# Interface changes in a nanobody designed against a Bifidobacterium DUF6725 protein

The target is a DUF6725 family protein from Bifidobacterium, or possibly one domain of it.

Target sequence: MPIPREIPTGARIVARVCEGVDPSDHRMKFRDYVGHVRSWDGHTLEMTRDATANGSRPEQRVTIDVDSIVTIKPVPERPSSRP

Starting nanobody, numbered sequentially along the chain: QVQLVESGGGLVQAGGSLRLSCAVSGRTFRDYAMGWFRQAPGKEREFVAGIWRSNIPPYVADSAKGRFTISRDNAKNSVYLQMDSLKPEDTALYYCAAVRITLIGSYSAEDEYQYWGQGTQVTVSS

Modelled complex:
């Protein structure tokens, strides 16, 4: 199933979201949101999007309508900062 | 699997209107992007309009922009093509097509569509 019925709060996920169609080449525009679930009620996904590893973008709280979501998949937590 | 059945074609005078319907059987209708294509005699099949879910803007080919409107009704598992201001050049066999949203790259990419209806004839007299 591309969108799970239940998603635990705090789970780390990737949500692939369709953001429209590029008018120049008619291609679908997709964007991946990686982060931790704050809530999921089957219609609205609230998540904290991870900051970029290099710090160029901070954490972001995002709200995503299920009708924009292509897939939701679990992802591993980032490894600790030691070898 | 998924089956598609078009209806609503017919004979109409230029300047008239028709509404095509595409009934989609099977589960998970919301997981499919839908397209309308048409093929006139002696011509290659061409893209007309595409739609995914209601919160993503639909796309209509330039030849039909401003005249045709695509919509979908998830409760009825149906896709519609409202065709207004019809011209003789719109005469064609109209096909409904479906593809899983996880597999589509472009609405107009005919070879990406997995399921096709048999088509409904639209004939526009001058």
């Amino acid at each position: 199933m591309p969108i799970p019925r239940e998603i635990p709060t705090g789970a780390r996920i990737v949500a692939r979201v369709c953001e429209g169609v590029d008018p120049s080449d008619h291609r679908m525009k997709f964007r991946d949101y990686v982060g931790h679930v704050r809530s999921w009620d089957g219609h609205t996904l609230e998540m904290t999007r991870d900051a970029t590893a290099n710090g160029s973008r901070p954490e972001q709280r995002v709200t995503i309508d299920v009708d924009s979501i292509v897939t939701i998949k679990p992802v591993p937590e980032r490894p600790s900062s030691r070898p | 699997q998924v089956q598609l059945v078009e209806s609503g074609g017919g004979l109409v005078q230029a300047g008239g209107s028709l509404r095509l319907s595409c009934a989609v059987s099977g589960r998970t209708f919301r997981d499919y992007a839908m397209g309308w294509f048409r093929q006139a005699p002696g011509k290659e099949r061409e893209f007309v309009a595409g739609i995914w879910r209601s919160n993503i803007p639909p796309y209509v080919a330039d030849s039909a922009k401003g005249r045709f409107t695509i919509s979908r009704d998830n409760a009825k598992n149906s896709v519609y093509l409202q065709m207004d201001s019809l011209k003789p050049e719109d005469t064609a066999l109209y096909y409904c097509a479906a593809v899983r949203i996880t597999l589509i790259g472009s609405y107009s990419a005919e070879d990406e569509y997995q399921y096709w209806g048999q088509g409904t004839q639209v004939t526009v007299s001058s």

All structures and outcomes described here are computed predictions of the binding interface, and none has been measured.

## Candidate 1: W52F

In predicted binding, the W52F variant is essentially unchanged. In the starting design, W52 of CDR2 rests against the target's C18, M28, S68 and V70. Phenylalanine keeps these contacts except for S68, while the binder's R53 loses a hydrogen bond to the backbone of target V66. The smaller ring seems sufficient for this largely nonpolar patch, but it brings no advantage here, and the starting design remains the baseline.

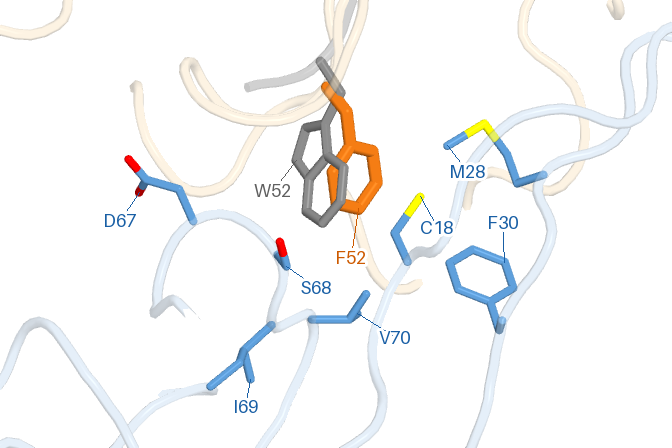
W52F beside target C18, M28, S68 and V70, with the old side chain in gray, the new one in orange and the target's residues in blue. These views use one predicted model apiece and draw its polar contacts as dashes; the text follows the consensus of the predictions, so the two can differ.

## Candidate 2: S106E

The modelled interaction between the target and the S106E variant benefits. S106, in CDR3, forms a hydrogen bond to the backbone of target H26 and lies against target R27. The glutamate only grazes the target's H26, R27 and M28, and the binder's Y59 no longer packs against H26, so the contacts do not explain the gain. A negative charge near R27 may help even without a steady salt bridge. S106E enters the baseline.

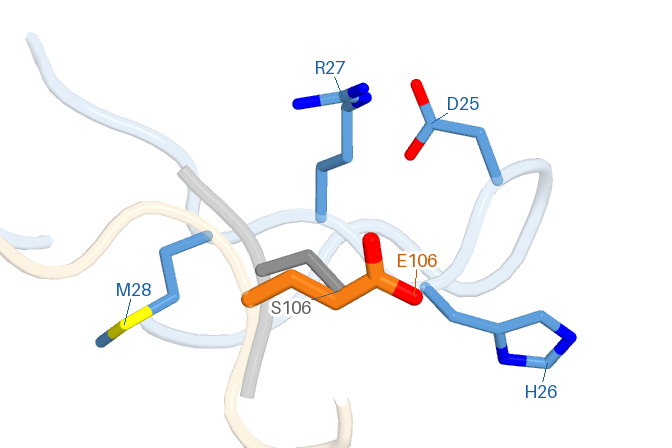
S106E with target D25, H26, R27 and M28.

## Candidate 3: I101T

Carrying I101T, the binder is predicted to form a far weaker interaction than the baseline does. I101 of CDR3 makes only glancing contact with the target's I69 and V70, yet with threonine the complex has no reliable arrangement. So little contact hardly accounts for the loss. A hydroxyl may be poorly tolerated beside these nonpolar residues, or may disturb the loop itself. The baseline keeps I101.

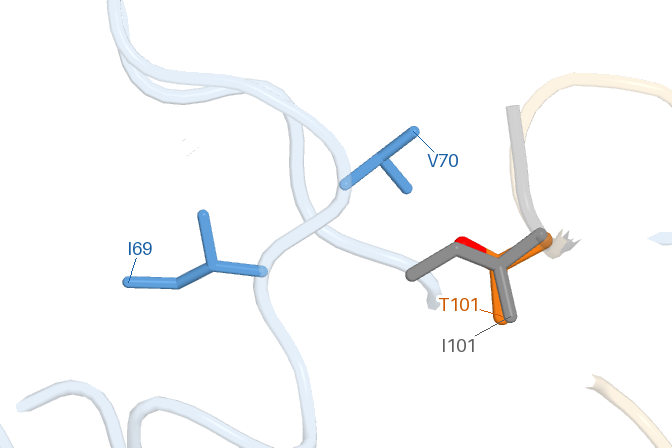
I101T near target I69 and V70.

## Candidate 4: I56R

Following I56R, the binder is expected to bind the target much less tightly. I56, in CDR2, sits against the target's C18 and S68, and the arginine variant cannot be placed on the target with confidence. A long, charged side chain is plausibly a poor substitute for a compact hydrophobic one in this space. The change is dropped.

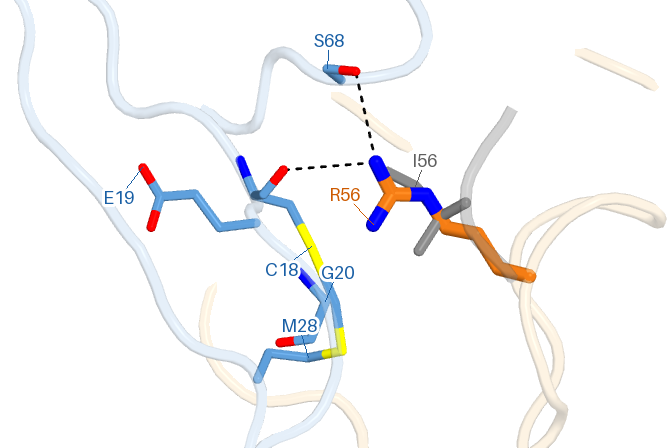
I56R with target C18, E19, G20, M28 and S68.

## Candidate 5: R53K

According to the prediction, the R53K variant binds far worse than the baseline. R53 of CDR2 forms hydrogen bonds to the backbone of the target's V66 and I69 and lies along D67, at a short helix and the loop that follows it. With lysine, no dependable binding mode emerges. The positive charge is preserved, which suggests that the site depends on arginine's broad guanidinium group and its ability to bridge separate backbone carbonyls. R53 stays.

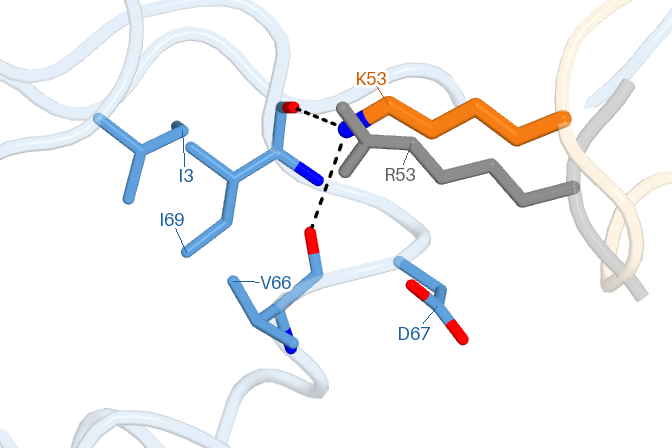
R53K with target I3, V66, D67 and I69.

## Candidate 6: I56K

The binder is altered by I56K, and its predicted grip on the target is greatly loosened. The isoleucine's contacts with target C18 and S68 give way to a complex of uncertain geometry. Lysine thus behaves as arginine does, supporting the inference that a long, basic side chain is ill suited to position 56. The baseline is retained.

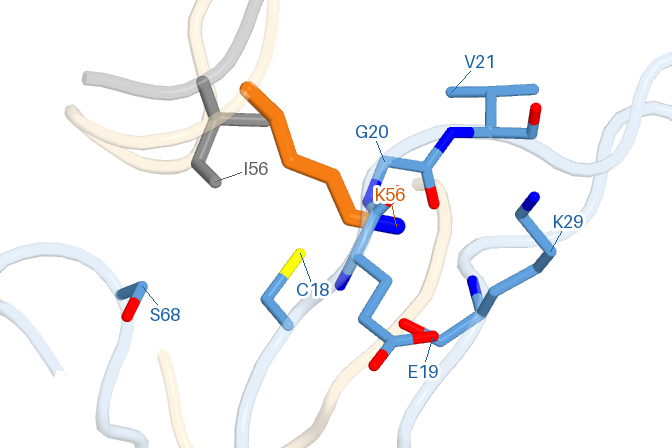
I56K, overlaid on the earlier design's pose, near target C18, E19, G20 and S68.

## Candidate 7: S54R

In predicted binding, the S54R variant is severely impaired. S54, in CDR2, only brushes the target's D67. Although arginine could in principle pair with that aspartate, the variant finds no convincing position on the target. The binder's R30 forms a salt bridge with D67 in the starting design and R53 lies alongside, so another large cation may crowd the area. Serine is kept.

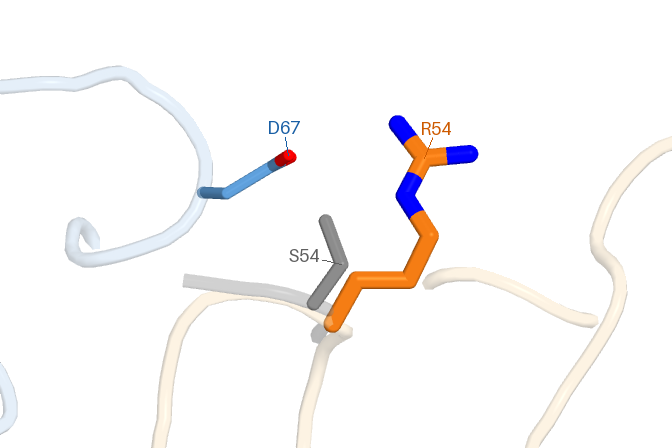
S54R beside target D67.

## Candidate 8: R53Q

The computed interaction between the target and the R53Q variant suffers badly. Arginine's hydrogen bonds to the backbone of target V66 and I69 have no identifiable replacement, because the variant's placement is unreliable. Glutamine can donate hydrogen bonds, but it is shorter and neutral. Taken with R53K, this suggests that neither charge nor hydrogen bonding alone reproduces what arginine provides. The change is not adopted.

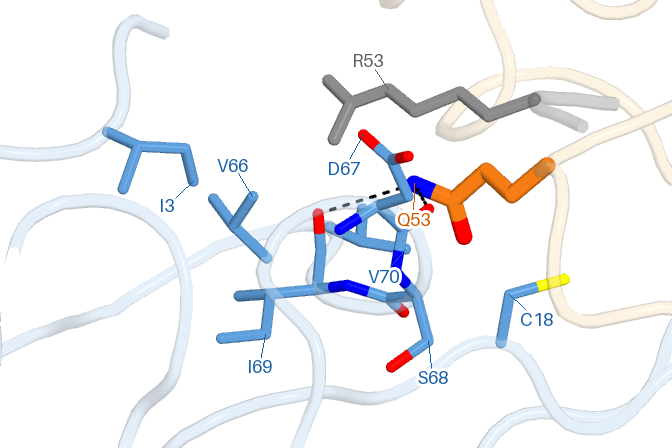
R53Q with target I3, V66, D67, I69 and V70.

## Candidate 9: W52F, P57H and R100S

Carrying W52F, P57H and R100S, the binder forms a modelled interaction stronger than that of the baseline. P57 of CDR2 has no persistent contact with the target, whereas H57 makes a hydrogen bond to the backbone of target C18 and lies along the strand formed by C18, E19 and G20. F52 preserves the tryptophan's contacts with target C18 and M28 and adds S68, but gives up V70 and a hydrogen bond to the backbone of D67. Position 100, in CDR3, has no lasting target contact as either arginine or serine.

Other binder residues adjust. S54 and I56 now rest against target D67 in place of N55, I56 leaves target C18, and T102 leaves target V70. The histidine's reach onto the strand is an attractive explanation, especially as W52F alone is neutral, but neither P57H nor R100S is tested separately and the gain belongs to the set. All three changes enter the baseline.

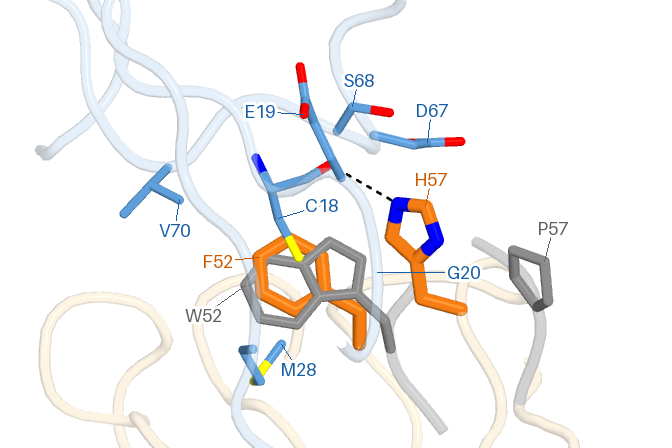
W52F and P57H with target C18, E19, G20, M28, D67, S68 and V70.

## Candidate 10: I56R

Following I56R on this new baseline, the binder is predicted to bind less tightly. I56 now lies against the target's D67 and S68. Arginine instead forms a salt bridge with target D65 and a hydrogen bond to S68, which also gains a hydrogen bond from the binder's H57. However, F52 of the binder loses contact with S68, and S54 loses a hydrogen bond to D67. The new polar interactions apparently fail to repay the disturbed fit around the helix. The penalty is milder than in candidate 4, but I56 again stays.

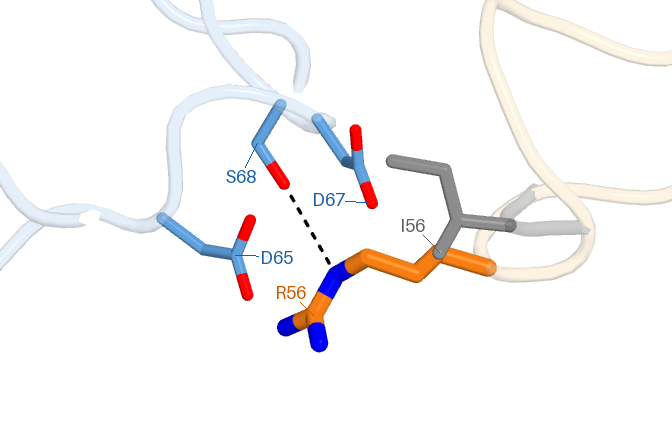
I56R with target D65, D67 and S68.

## Candidate 11: S54R

According to the prediction, the S54R variant binds worse than the present baseline. Here S54 both touches target D67 and forms a hydrogen bond with it. Arginine keeps the contact and makes a salt bridge, while in CDR3 the binder's I104 comes away from target M28. An exposed salt bridge often yields little once the cost of displacing water and ordering a long side chain is paid, which may be the case here. The baseline keeps serine.

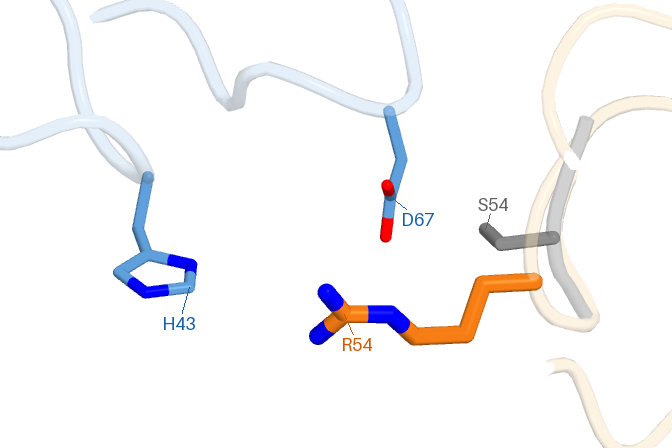
S54R with target H43 and D67.

## Candidate 12: I101V

The binder is altered by I101V, and its computed grip on the target is tightened. Isoleucine skims the target's I69 and V70, and valine skims only V70. The gains appear elsewhere in the binder: R53 acquires a hydrogen bond to the backbone of target V70, and T102 settles against target P2. Removing a methylene group may let the neighboring residues seat more closely. Since threonine has nearly the same shape and fares far worse, albeit on an earlier baseline, nonpolar character probably matters as well as size. I101V is carried forward.

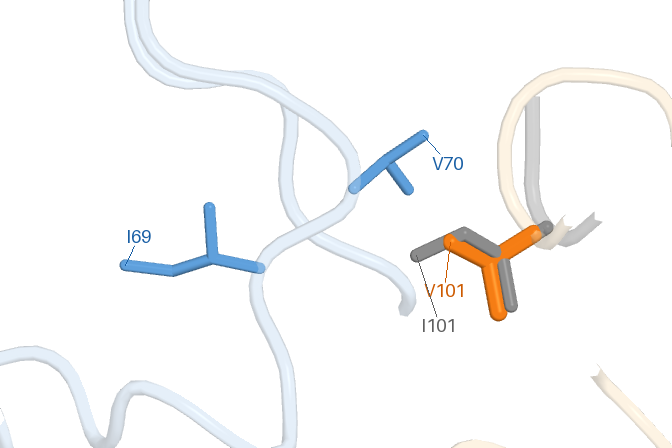
I101V near target I69 and V70.

## Candidate 13: F52L

In modelled binding, the F52L variant is strongly impaired. Leucine retains the phenylalanine's contacts with target C18 and M28 but loses S68, and the binder's T102 gains contact with target T71. These modest differences do not explain so large a decline, particularly as candidate 1 loses the S68 contact without penalty. Because tryptophan and phenylalanine both serve and leucine does not, the patch probably prefers a flat aromatic face, which can interact favorably with the sulfur atoms of cysteine and methionine. F52 remains.

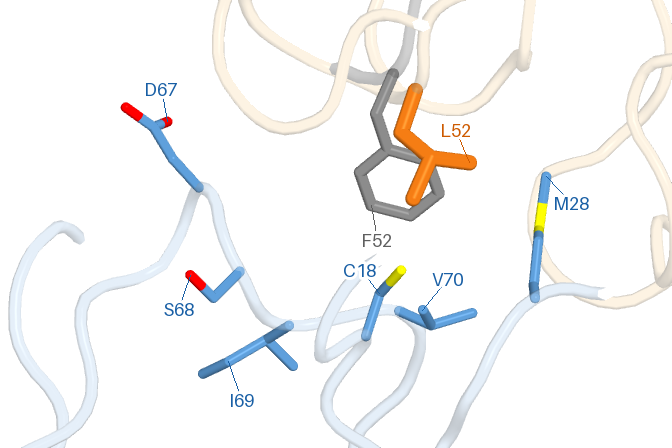
F52L with target C18, M28, S68 and V70.

## Candidate 14: Y59V

The predicted interaction between the target and the Y59V variant benefits. Y59, at the end of CDR2, rests on target V21 and forms a hydrogen bond with target H26. Valine sacrifices that bond and makes nonpolar contact with both residues. The binder's framework residue F47 now also meets H26, and its E106 closes against H26 and R27. The smaller side chain appears to make room for a snugger fit around this target strand. Y59V joins the baseline.

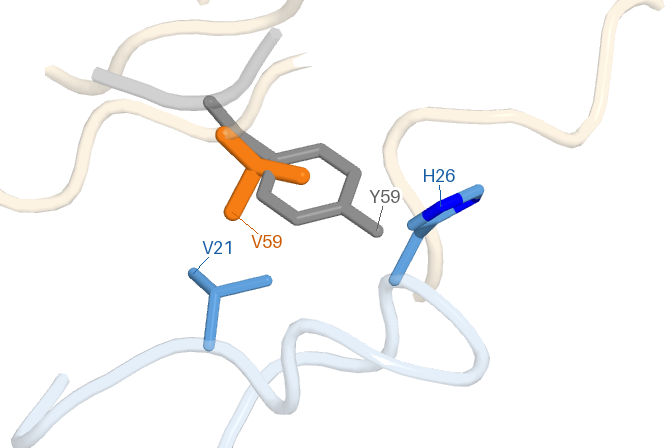
Y59V with target V21 and H26.

## Candidate 15: R53K, V59P and Y107W

Carrying R53K, V59P and Y107W, the binder is expected to form a far weaker interaction than the baseline does. In the baseline, R53 touches the target's I3 and D67 and bonds to the backbone of I69 and V70, while V59 covers target V21 and H26. Y107 of CDR3 lies against target V21 and M28, and its backbone forms a hydrogen bond with that of H26. The variant yields no trustworthy complex. R53K, already very damaging alone, could account for this, so the separate effects of the proline and tryptophan remain unknown. None of the changes is kept.

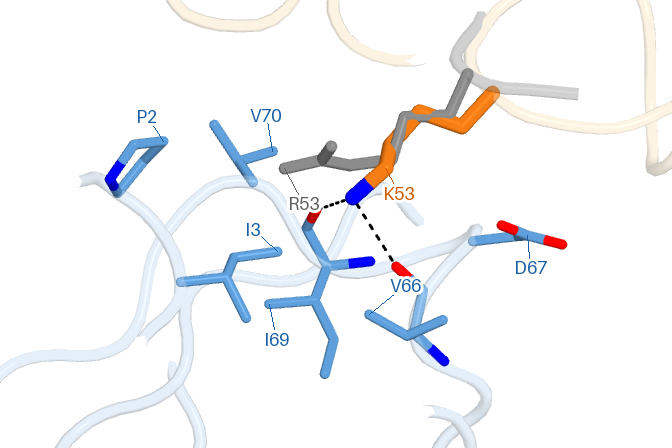
R53K with target P2, I3, V66, D67, I69 and V70.

## Candidate 16: R53K, S54Y and V101Q

Following R53K, S54Y and V101Q, the binder is predicted to bind much less tightly. The changes replace the arginine that bonds to the backbone of target I69 and V70, the serine against target D67, and the valine at the edge of target V70. The resulting complex is too uncertain for contacts to be assigned. Bulk at position 54 and polarity at position 101 both resemble earlier unfavorable changes, but with R53K present their contributions cannot be separated. The baseline stands.

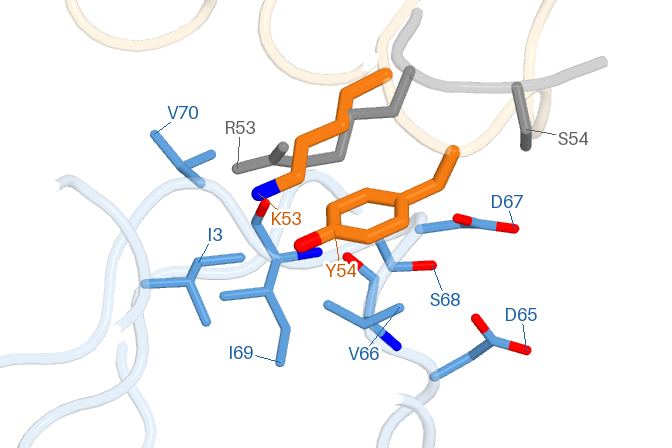
R53K and S54Y, overlaid on the earlier design's pose, near target I3, D65, V66, D67, I69 and V70.

## The final design

The best design is candidate 14, which carries W52F, P57H, Y59V, R100S, I101V and S106E. It is predicted to bind far better than the starting nanobody, and its interface is modelled with confidence.

Final sequence: QVQLVESGGGLVQAGGSLRLSCAVSGRTFRDYAMGWFRQAPGKEREFVAGIFRSNIHPVVADSAKGRFTISRDNAKNSVYLQMDSLKPEDTALYYCAAVSVTLIGEYSAEDEYQYWGQGTQVTVSS

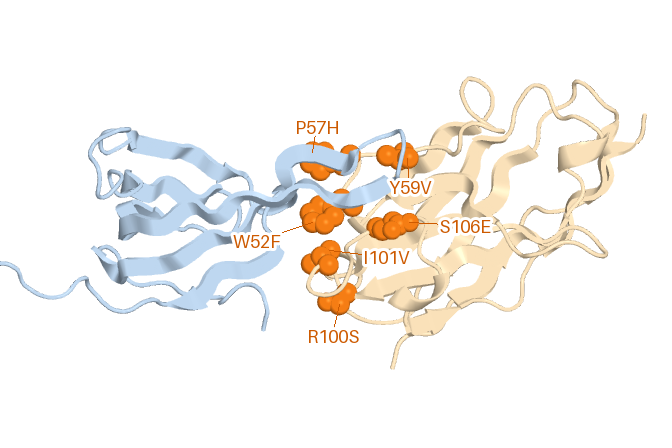
The whole final complex, with the target in pale blue, the binder in pale orange and the side chains that differ from the start as orange spheres.

## What the target wants from a binder

Around the target's short helix and the following residues, D67 to V70, the predictions favor arginine at binder position 53 to engage the backbone, with a small serine at 54 and a hydrophobic isoleucine at 56. The binder's R30 supplies a salt bridge to D67. Over target C18 and M28, they favor an aromatic ring at position 52. Histidine at 57 extends the interface along target C18 to G20, although its support comes only from a combined change.

At target V21 and the strand running from H26 to M28, the predictions favor a compact valine at binder position 59 and glutamate at 106, which forms a salt bridge with target R27 in the final model. The binder's G105 and Y107 pair backbone to backbone with target M28 and H26, and its F47, I104 and S108 add further contacts, though none of these is tested alone. Position 101 does best with a small nonpolar side chain.

The predictions argue against lysine or glutamine at 53, leucine at 52, threonine at 101, and long basic side chains at 54 or 56, even where these can reach an aspartate on the target. Overall, they favor close packing and hydrogen bonds to the target's backbone over additional positive charge around its helix.